The target is holo-[acyl-carrier-protein] synthase from Bermanella.

Target sequence: MTFNLNELASEGANDLVETLPNKLKNSIHGIGTDIASVERMKLAIDRSGKAFLDRVFSKVEQQYANDSEIPFQRFAACWAMKEAAVKALGTGFRYNISFQDLELIKNEHGQPSINARGKFRELMDEKELTQCFVSISHDASYAIATVLIL

Starting minibinder sequence: MEEAIKAFRKFVKEQLEDKGQDDEEVLEKLVEIYRKALEKGEEPEDSFFELKSFIRADGDLRDVVKQFQQ

The predicted pose of the binder on its target:
């Protein structure tokens, strides 16, 4: 017996067509990417120090960066992640979303992960979004982050 | 230089509107801070990056003015 899915979606089945997407709730809400200059990050930190660091980075992120001989690459990676995440949500840094709403952490296997909290988490919850995935790469000059939200 | 200042002004105006802080005096003070940085020879993109970071972080842009006028 052969089904034609188009027949299931034809006339009078508008409610069925609209409910089929609910079974596919795992679709990607958004994707964001950002590239951050390591040198520009270093310059901002050199000029503004603690005032800049405490506004943009959590204590966990600052410790993570300072545990390395390449702290500015790690700071740039954290920044790129935050920018990519708000692009993936589609908001930018609007609606009272702050840099501190997004924290780069490492799981047990050393893999980068996003701790979403504050207003960013609230907006995710309103949209029934549950997961942020991140991939990070960097060199001496730049860090790039890509964030997927579902 | 003037194109960079125009872009910065637009950014600050958008941020003031988003924060519900439609304050022309704060706008002009931030633009003047940026203009002075460029007049000292700072690169437009470096100064923009730094100021943008504070502007996005603070809920009241008068605090950013205070930070950079000290």
């Amino acid at each position: 017996m052969t089904f034609n899915l188009n027949e299931l979606a034809s006339e009078g089945a508008n409610d069925l067509v609209e409910t089929l997407p609910n079974k596919l709730k795992n679709s990607i809400h958004g994707i964001g990417t950002d590239i951050a200059s390591v040198e520009r990050m270093k310059l901002a930190i050199d000029r503004s120090g603690k005032a800049f660091l405490d506004r943009v980075f959590s204590k966990v992120e600052q410790q993570y960066a300072n545990d390395s001989e390449i702290p500015f690459q790690r700071f740039a990676a954290c920044w790129a992640m935050k920018e990519a995440a708000v692009k993936a949500l589609g908001t930018g840094f609007r609606y009272n979303i702050s840099f501190q709403d997004l924290e780069l952490i490492k799981n047990e296997h050393g893999q980068p992960s996003i701790n979403a909290r504050g207003k960013f988490r609230e907006l995710m919850d309103e949209k029934e979004l549950t997961q942020c995935f991140v991939s990070i790469s960097h060199d001496a000059s730049y860090a790039i982050a890509t964030v997927l939200i579902l | 230089m003037e194109e960079a200042i125009k872009a910065f002004r637009k950014f600050v105006k958008e941020q003031l509107e988003d924060k519900g802080q439609d304050d022309e005096e704060v706008l002009e003070k931030l633009v003047e801070i940026y203009r002075k940085a460029l007049e000292k020879g700072e690169e437009p993109e470096d100064s923009f990056f730094e100021l943008k970071s504070f502007i996005r972080a603070d809920g009241d842009l008068r605090d950013v003015v205070k930070q950079f006028q000290q």

Nothing here is measured experimentally; the structures and the binding effects are all computational predictions.

## Mutant 1: E42→Q

Swapping in E42→Q is predicted to make a stronger binder. The glutamate sits in a binder loop and forms a salt bridge with target R47, whereas the glutamine packs against that arginine. The two side chains are nearly the same size, so the position apparently has use for their reach without needing a charge. This mutant becomes the working design.

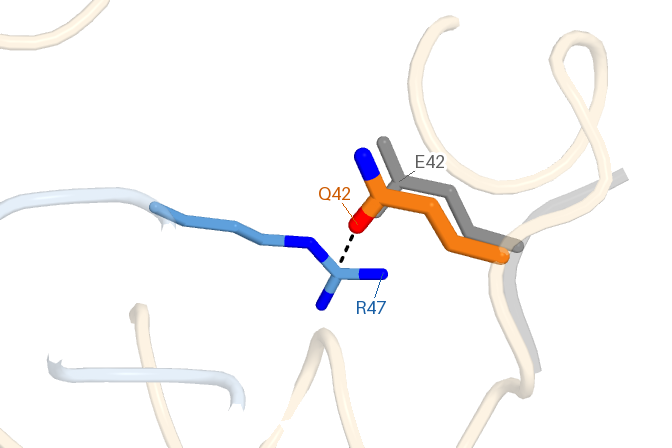
E42→Q beside target R47, with the old side chain in gray, the new one in orange and the target residue in blue. Only one of the repeated predictions is pictured each time, with dashes for its possible hydrogen bonds; the discussion ignores those that don't recur across predictions.

## Mutant 2: F49→I

F49→I probably leaves the binder holding the target far less tightly. On binder helix 3, the F49 ring lies against target R40, M41, A44 and W79. With isoleucine the complex cannot be modelled reliably, so there are no new contacts to read. Isoleucine is hydrophobic too, which suggests that this patch needs the size and flat face of a ring. F49 stays.

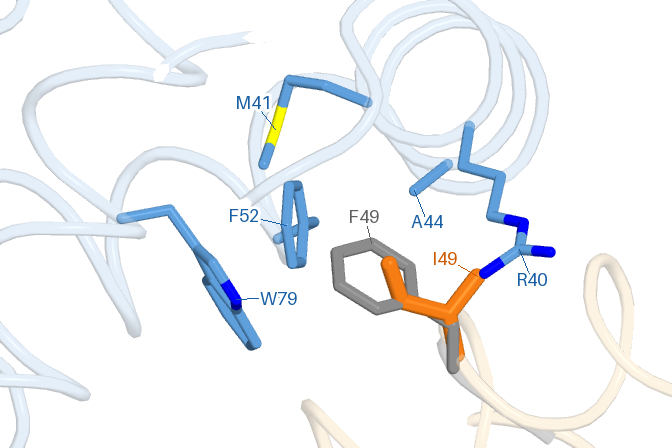
F49→I with target R40, M41, A44, F52 and W79.

## Mutant 3: F49→Q

The computed effect of F49→Q is strongly unfavorable for binding. The binder docks differently, and the glutamine, instead of covering the patch around target M41 and W79, hydrogen-bonds to target E83 and rests against target K87. A polar amide is presumably a poor match for the largely nonpolar surface the ring covered, and its new partners do not make up the loss. The substitution is dropped.

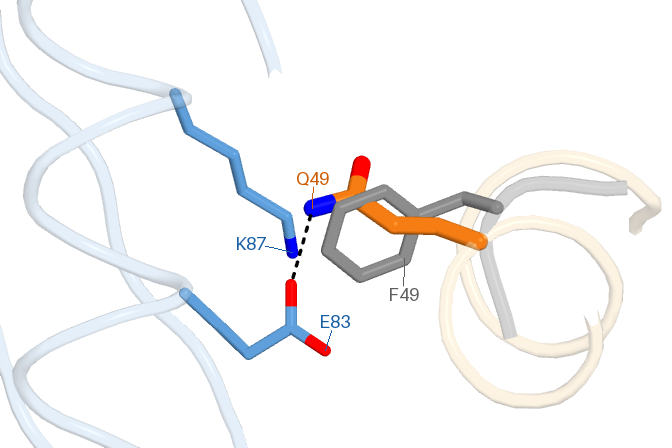
F49→Q with target E83 and K87, the old binder superimposed on the new pose.

## Mutant 4: D18→E

Given D18→E, we would expect essentially unaltered binding. D18, on binder helix 1, leans against R94 in a target loop. The longer glutamate keeps that contact and adds a hydrogen bond to the backbone of target Y95, but elsewhere binder E50 loses its salt bridge to target R47. The gain and the loss may simply cancel. The working design keeps D18.

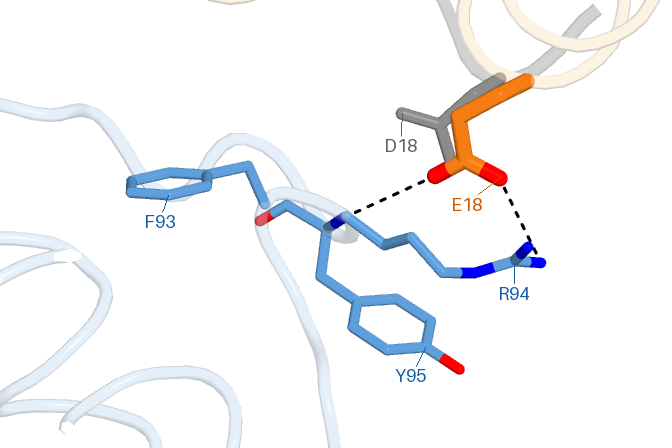
D18→E with target F93, R94 and Y95.

## Mutant 5: D18→E + F68→V

Judged against the working design, D18→E + F68→V has a looser predicted hold on the target. Here E18 trades the packing against target R94 for a hydrogen bond to the backbone of target F93. On binder helix 4, F68 only grazes target S48, and valine makes no lasting contact at all.

The rest of the interface shifts as well. Binder E50 and S53 gain polar contacts with target R55, and binder K52 meets target W79, while binder Q42 comes off target R47 and binder F54 comes off target S48 and A51. Since D18→E alone is neutral, suspicion falls on F68→V, though it is not tested by itself. Neither is kept.

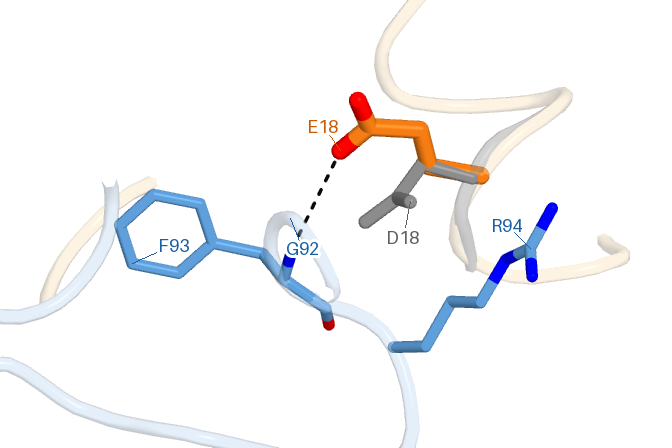
D18→E with target G92, F93 and R94, the old binder overlaid on the new pose.

## Mutant 6: E45→Q

Putting in E45→Q is expected to give about an equally good binder. In the starting design this helix 3 glutamate forms a salt bridge with target R40, but in the working design it only brushes the arginine, and glutamine does the same. Its negative charge seems to contribute little by this point. E45 stays.

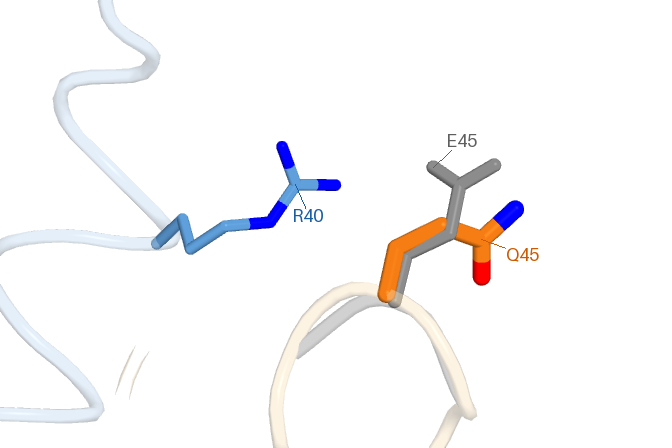
E45→Q beside target R40.

## Mutant 7: F49→E

With F49→E, the binder is likely to bind much less tightly. The ring's packing against target R40, M41, A44 and W79 disappears, the glutamate finds no steady partner, and the binder sits differently on the target. Burying a carboxylate is costly, even with an arginine nearby. Together with isoleucine and glutamine, this points to a need for a large aromatic side chain, and F49 is retained.

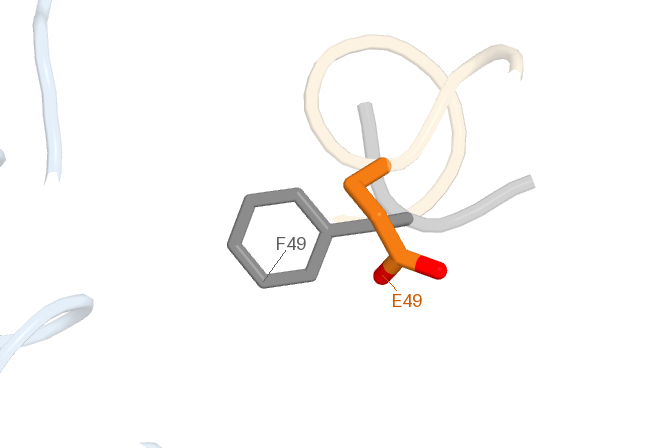
F49→E, with the old binder laid over the new pose and no target residue near enough to draw.

## Mutant 8: F54→I

For F54→I, the predicted effect on binding is severely unfavorable. F54, further along binder helix 3, fits against target S48, A51, F52 and R55. The isoleucine mutant yields no trustworthy placement on the target. My inference is that a shorter, β-branched side chain cannot span this stretch of target helix as the ring does. The working design keeps F54.

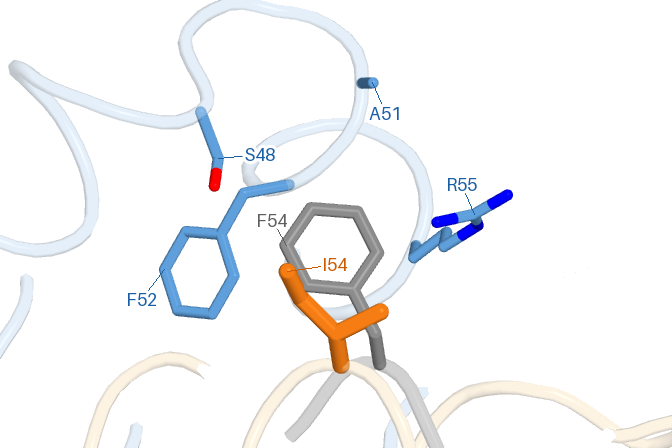
F54→I with target S48, A51, F52 and R55.

## Mutant 9: D46→E

Given D46→E, the expectation is greatly diminished binding. D46, on binder helix 3, forms a salt bridge with target R40 and packs against target L43. Glutamate keeps the leucine contact but loses the salt bridge, despite carrying the same charge. The extra methylene plausibly puts the carboxylate out of position for the arginine. D46 stays.

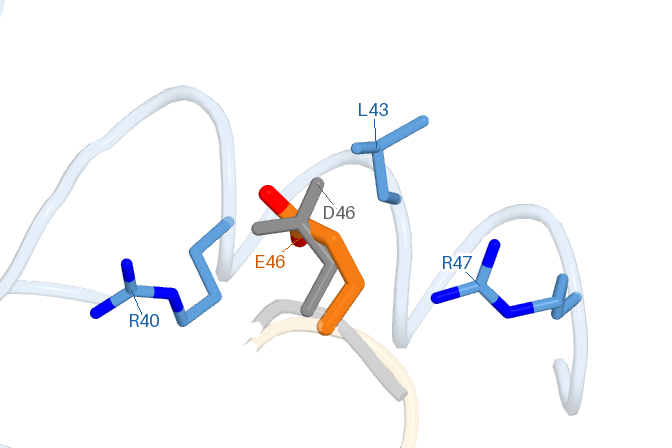
D46→E with target R40, L43 and R47.

## Mutant 10: E45→R + D63→E

Next to the working design, E45→R + D63→E has a looser modelled grip. Where binder E45 lightly touches target R40, arginine brings a second positive charge close to it. On binder helix 4, position 63 just skims target R55 with either acid. Repulsion near target R40 is the natural explanation, but the two substitutions are not separated, and both are discarded.

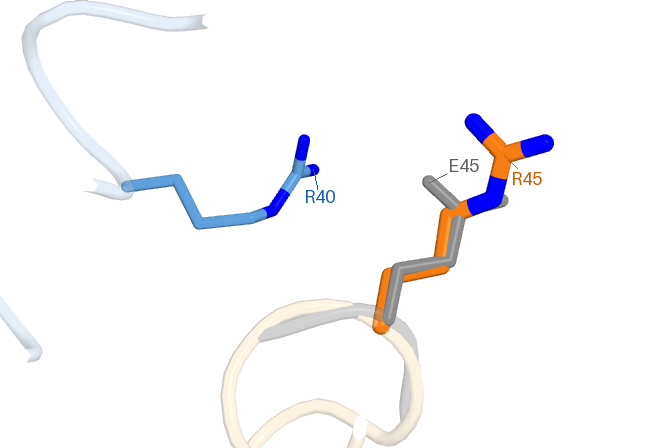
E45→R beside target R40.

## Mutant 11: D58→E

Introducing D58→E is predicted to make a much weaker binder. D58 lies in the binder loop just after helix 3, where it both packs against target R55 and forms a salt bridge with it. With glutamate, no dependable bound structure emerges. The charge is unchanged, so side-chain length or the conformation of the loop seems to matter. The substitution is not carried forward.

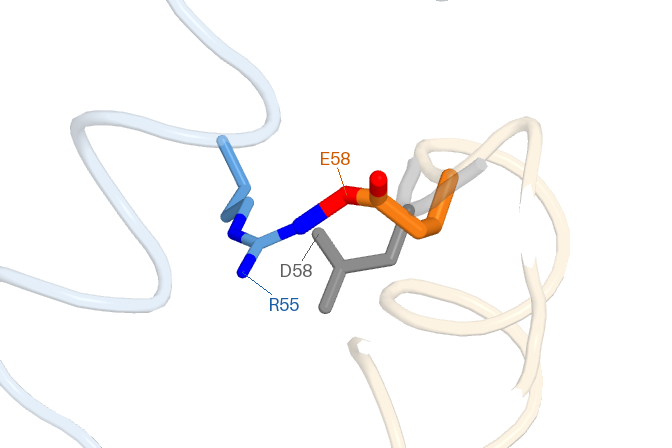
D58→E beside target R55.

## Mutant 12: D58→S

D58→S probably leaves the binder attached far less tightly. Serine is short and polar and, like aspartate, is common in turns, but it cannot form the salt bridge to target R55. The modelled complex is too uncertain to show what it does instead. Compactness and polarity appear to be insufficient, and D58 remains.

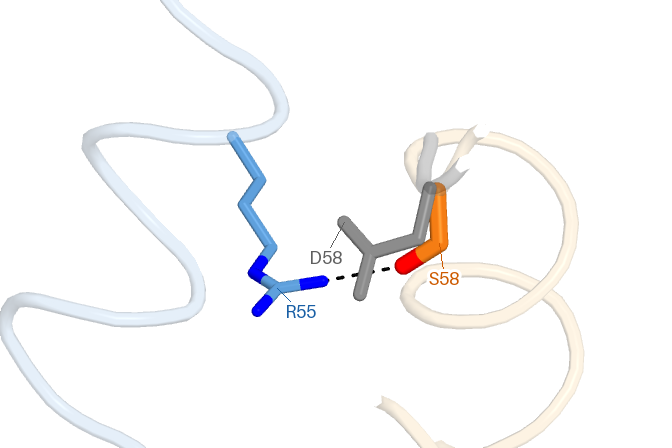
D58→S beside target R55.

## Mutant 13: D58→A

D58→A is computed to be highly unfavorable for binding. Alanine removes the carboxylate that pairs with target R55, and again the binder cannot be placed with any certainty. Taken with glutamate and serine, this suggests that the position needs both a negative charge and aspartate's short reach. The working design is unchanged.

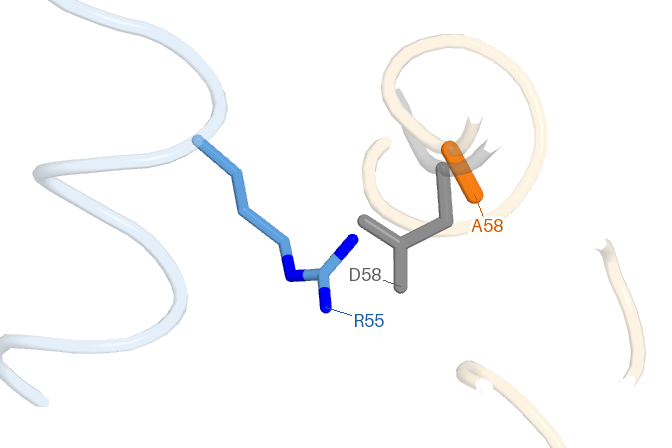
D58→A beside target R55.

## Mutant 14: S47→P

With S47→P, we would expect sharply reduced binding. Binder S47 makes only glancing contact with target R47, and proline makes none that persists, a difference too small to explain the result. The likelier cause is the backbone: proline lacks the amide hydrogen a helix uses, and could distort helix 3, which carries most of the interface. S47 is kept.

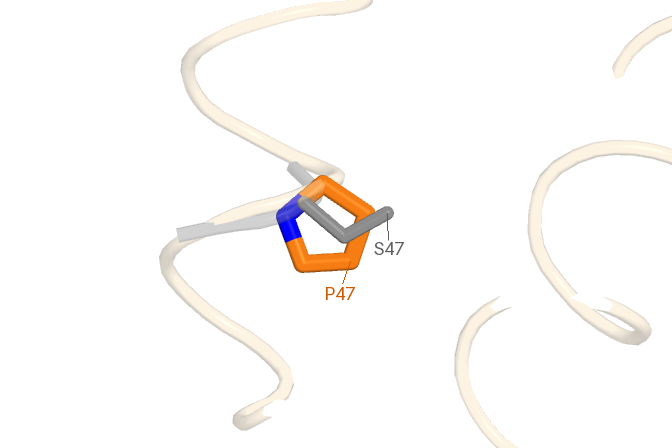
S47→P, with no target residue close enough to be shown.

## Mutant 15: S53→A

Compared with the working design, S53→A has a firmer predicted hold. The serine, on binder helix 3, lies against target F52, while alanine contacts both F52 and W79 of the target. A small nonpolar side chain probably suits these aromatics better than a hydroxyl does, and alanine also favors a helix. The gain comes even though binder E50 loses its salt bridge to target R47. The working design now carries E42→Q + S53→A.

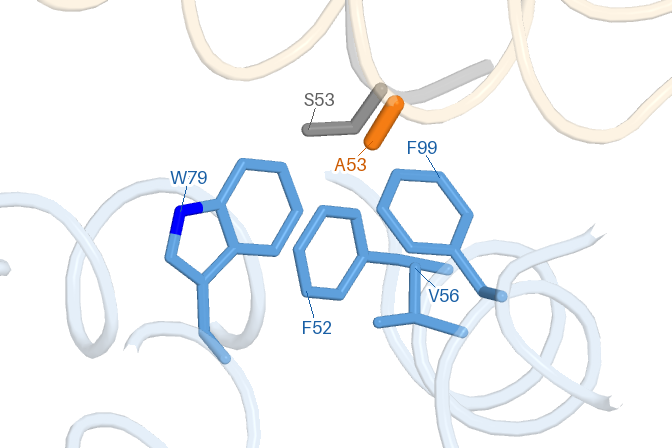
S53→A with target F52, V56, W79 and F99.

## Mutant 16: D46→A

Swapping in D46→A is expected to give a weaker binder. Alanine still touches target R40 but cannot form the aspartate's salt bridge. Its neighbors adjust: binder E43 pairs with target R40, binder E45 packs against it, and binder E50 regains its salt bridge to target R47. These may cushion the loss, yet both replacements at position 46 argue for a well-placed carboxylate there. D46 stays.

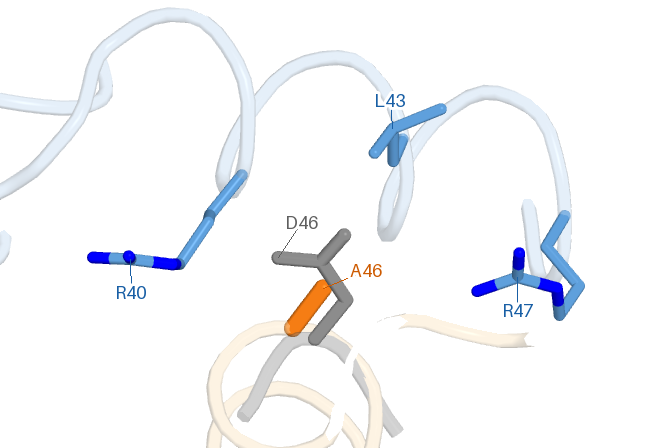
D46→A with target R40, L43 and R47.

## Mutant 17: F68→L

F68→L is likely to leave the binder holding on much less tightly. Directly, it costs only the faint contact between this helix 4 residue and target S48. Elsewhere, however, binder D58 loses both its packing and its salt bridge with target R55, while binder Q67 hydrogen-bonds to that arginine and binder E50 pairs with target R47. Both mutants with a smaller residue at position 68 rearrange other contacts, so I suspect the ring supports the binder's own fold. F68 is retained.

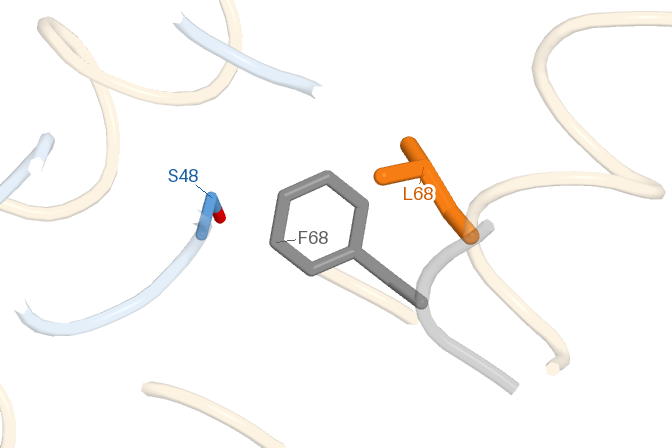
F68→L beside target S48.

## Mutant 18: E50→F + D58→P

The predicted effect of E50→F + D58→P is heavily unfavorable. On binder helix 3, E50 packs against target A44 and R47 and hydrogen-bonds to target S48. Phenylalanine gives up the hydrogen bond and extends the packing to target S48 and F52. In the loop, proline abandons target R55 and touches target S98.

Binder Q67 picks up a hydrogen bond to target R55, but binder Q42, F49 and A53 lose their packing with target R47, F52 and W79, respectively. The earlier results at position 58 make proline the main suspect, and the effect of E50→F alone is unknown. Neither is kept.

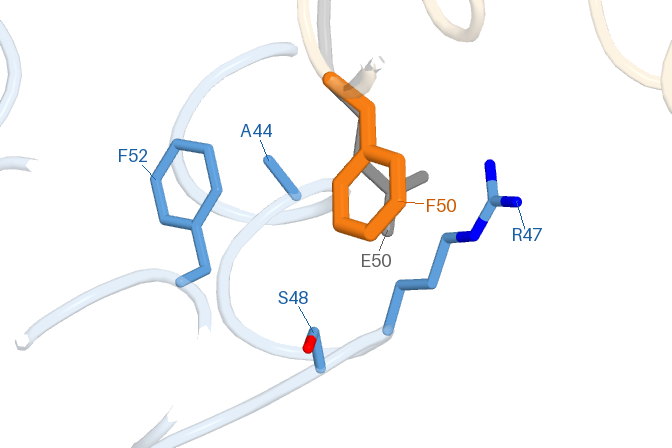
E50→F with target A44, R47, S48 and F52.

## Mutant 19: R56→Y + G59→K

Given R56→Y + G59→K, we would expect improved binding. R56, on binder helix 3, forms a salt bridge with target E83 and lies against target F93 and F99. Tyrosine loses the salt bridge and keeps the aromatic partners, which a ring may suit better than a flexible, charged chain. Binder loop position 59 has no stable target contact as either glycine or lysine, but it could act through loop conformation or overall charge, so the credit belongs to the pair. Both enter the working design.

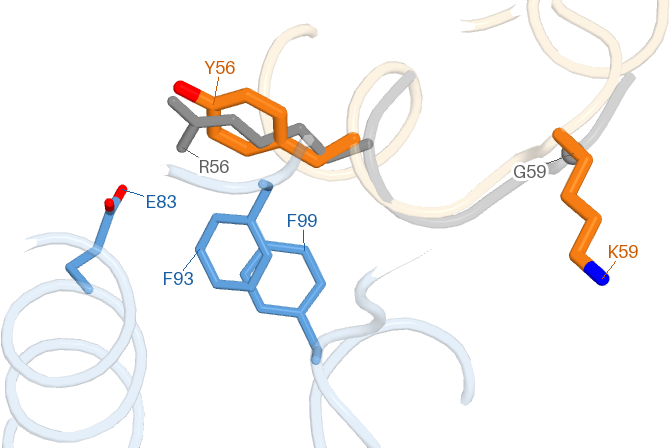
R56→Y + G59→K with target E83, F93 and F99.

## The final design

The best design overall is mutant 19, carrying E42→Q + S53→A + R56→Y + G59→K. It is predicted to bind far better than the starting design, and its interface is modelled with confidence.

Final sequence: MEEAIKAFRKFVKEQLEDKGQDDEEVLEKLVEIYRKALEKGQEPEDSFFELKAFIYADKDLRDVVKQFQQ

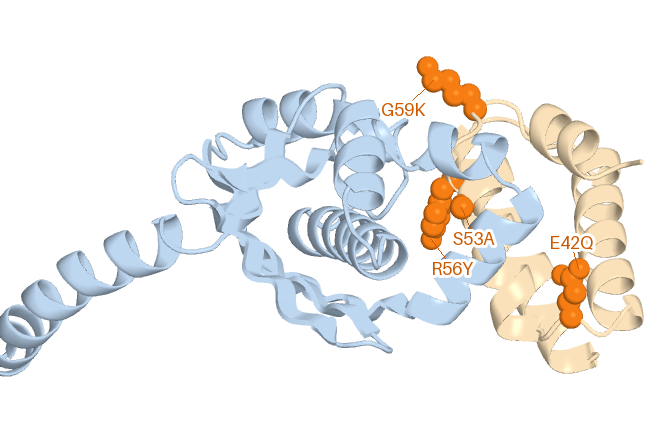
The whole final complex, with the target in pale blue, the binder in pale orange and the side chains that differ from the start as orange spheres.

## What this target wants from a binder

The predictions favor a helix that presents aromatic rings with small nonpolar residues between them. Binder F49 covers target R40, M41, A44, F52 and W79, and binder F54 covers target S48, A51, F52 and R55. Alanine is preferred to serine at binder position 53, facing target F52 and W79, while binder A57, which is never varied, meets target R55 and F99. Binder Y56, favored together with K59, lies against target F93 and F99 and does without a salt bridge to target E83.

Around this core, the predictions favor closely fitted partners for the target's arginines, above all binder D46 for target R40 and binder D58 for target R55. Neutral glutamine at binder position 42 suits target R47 better than glutamate does. In the final model, binder E50 also pairs with target R47, and binder D18 pairs with target R94. Glutamate at position 18 and glutamine at position 45 are each tolerated.

The changes to avoid, by these predictions, are replacing the binder's rings at 49 or 54 with smaller side chains, lengthening or neutralizing its aspartates at 46 or 58, and putting proline into helix 3. Positive charge next to target R40 is probably unhelpful too. Binder F68 is best left in place, even though it hardly reaches the target.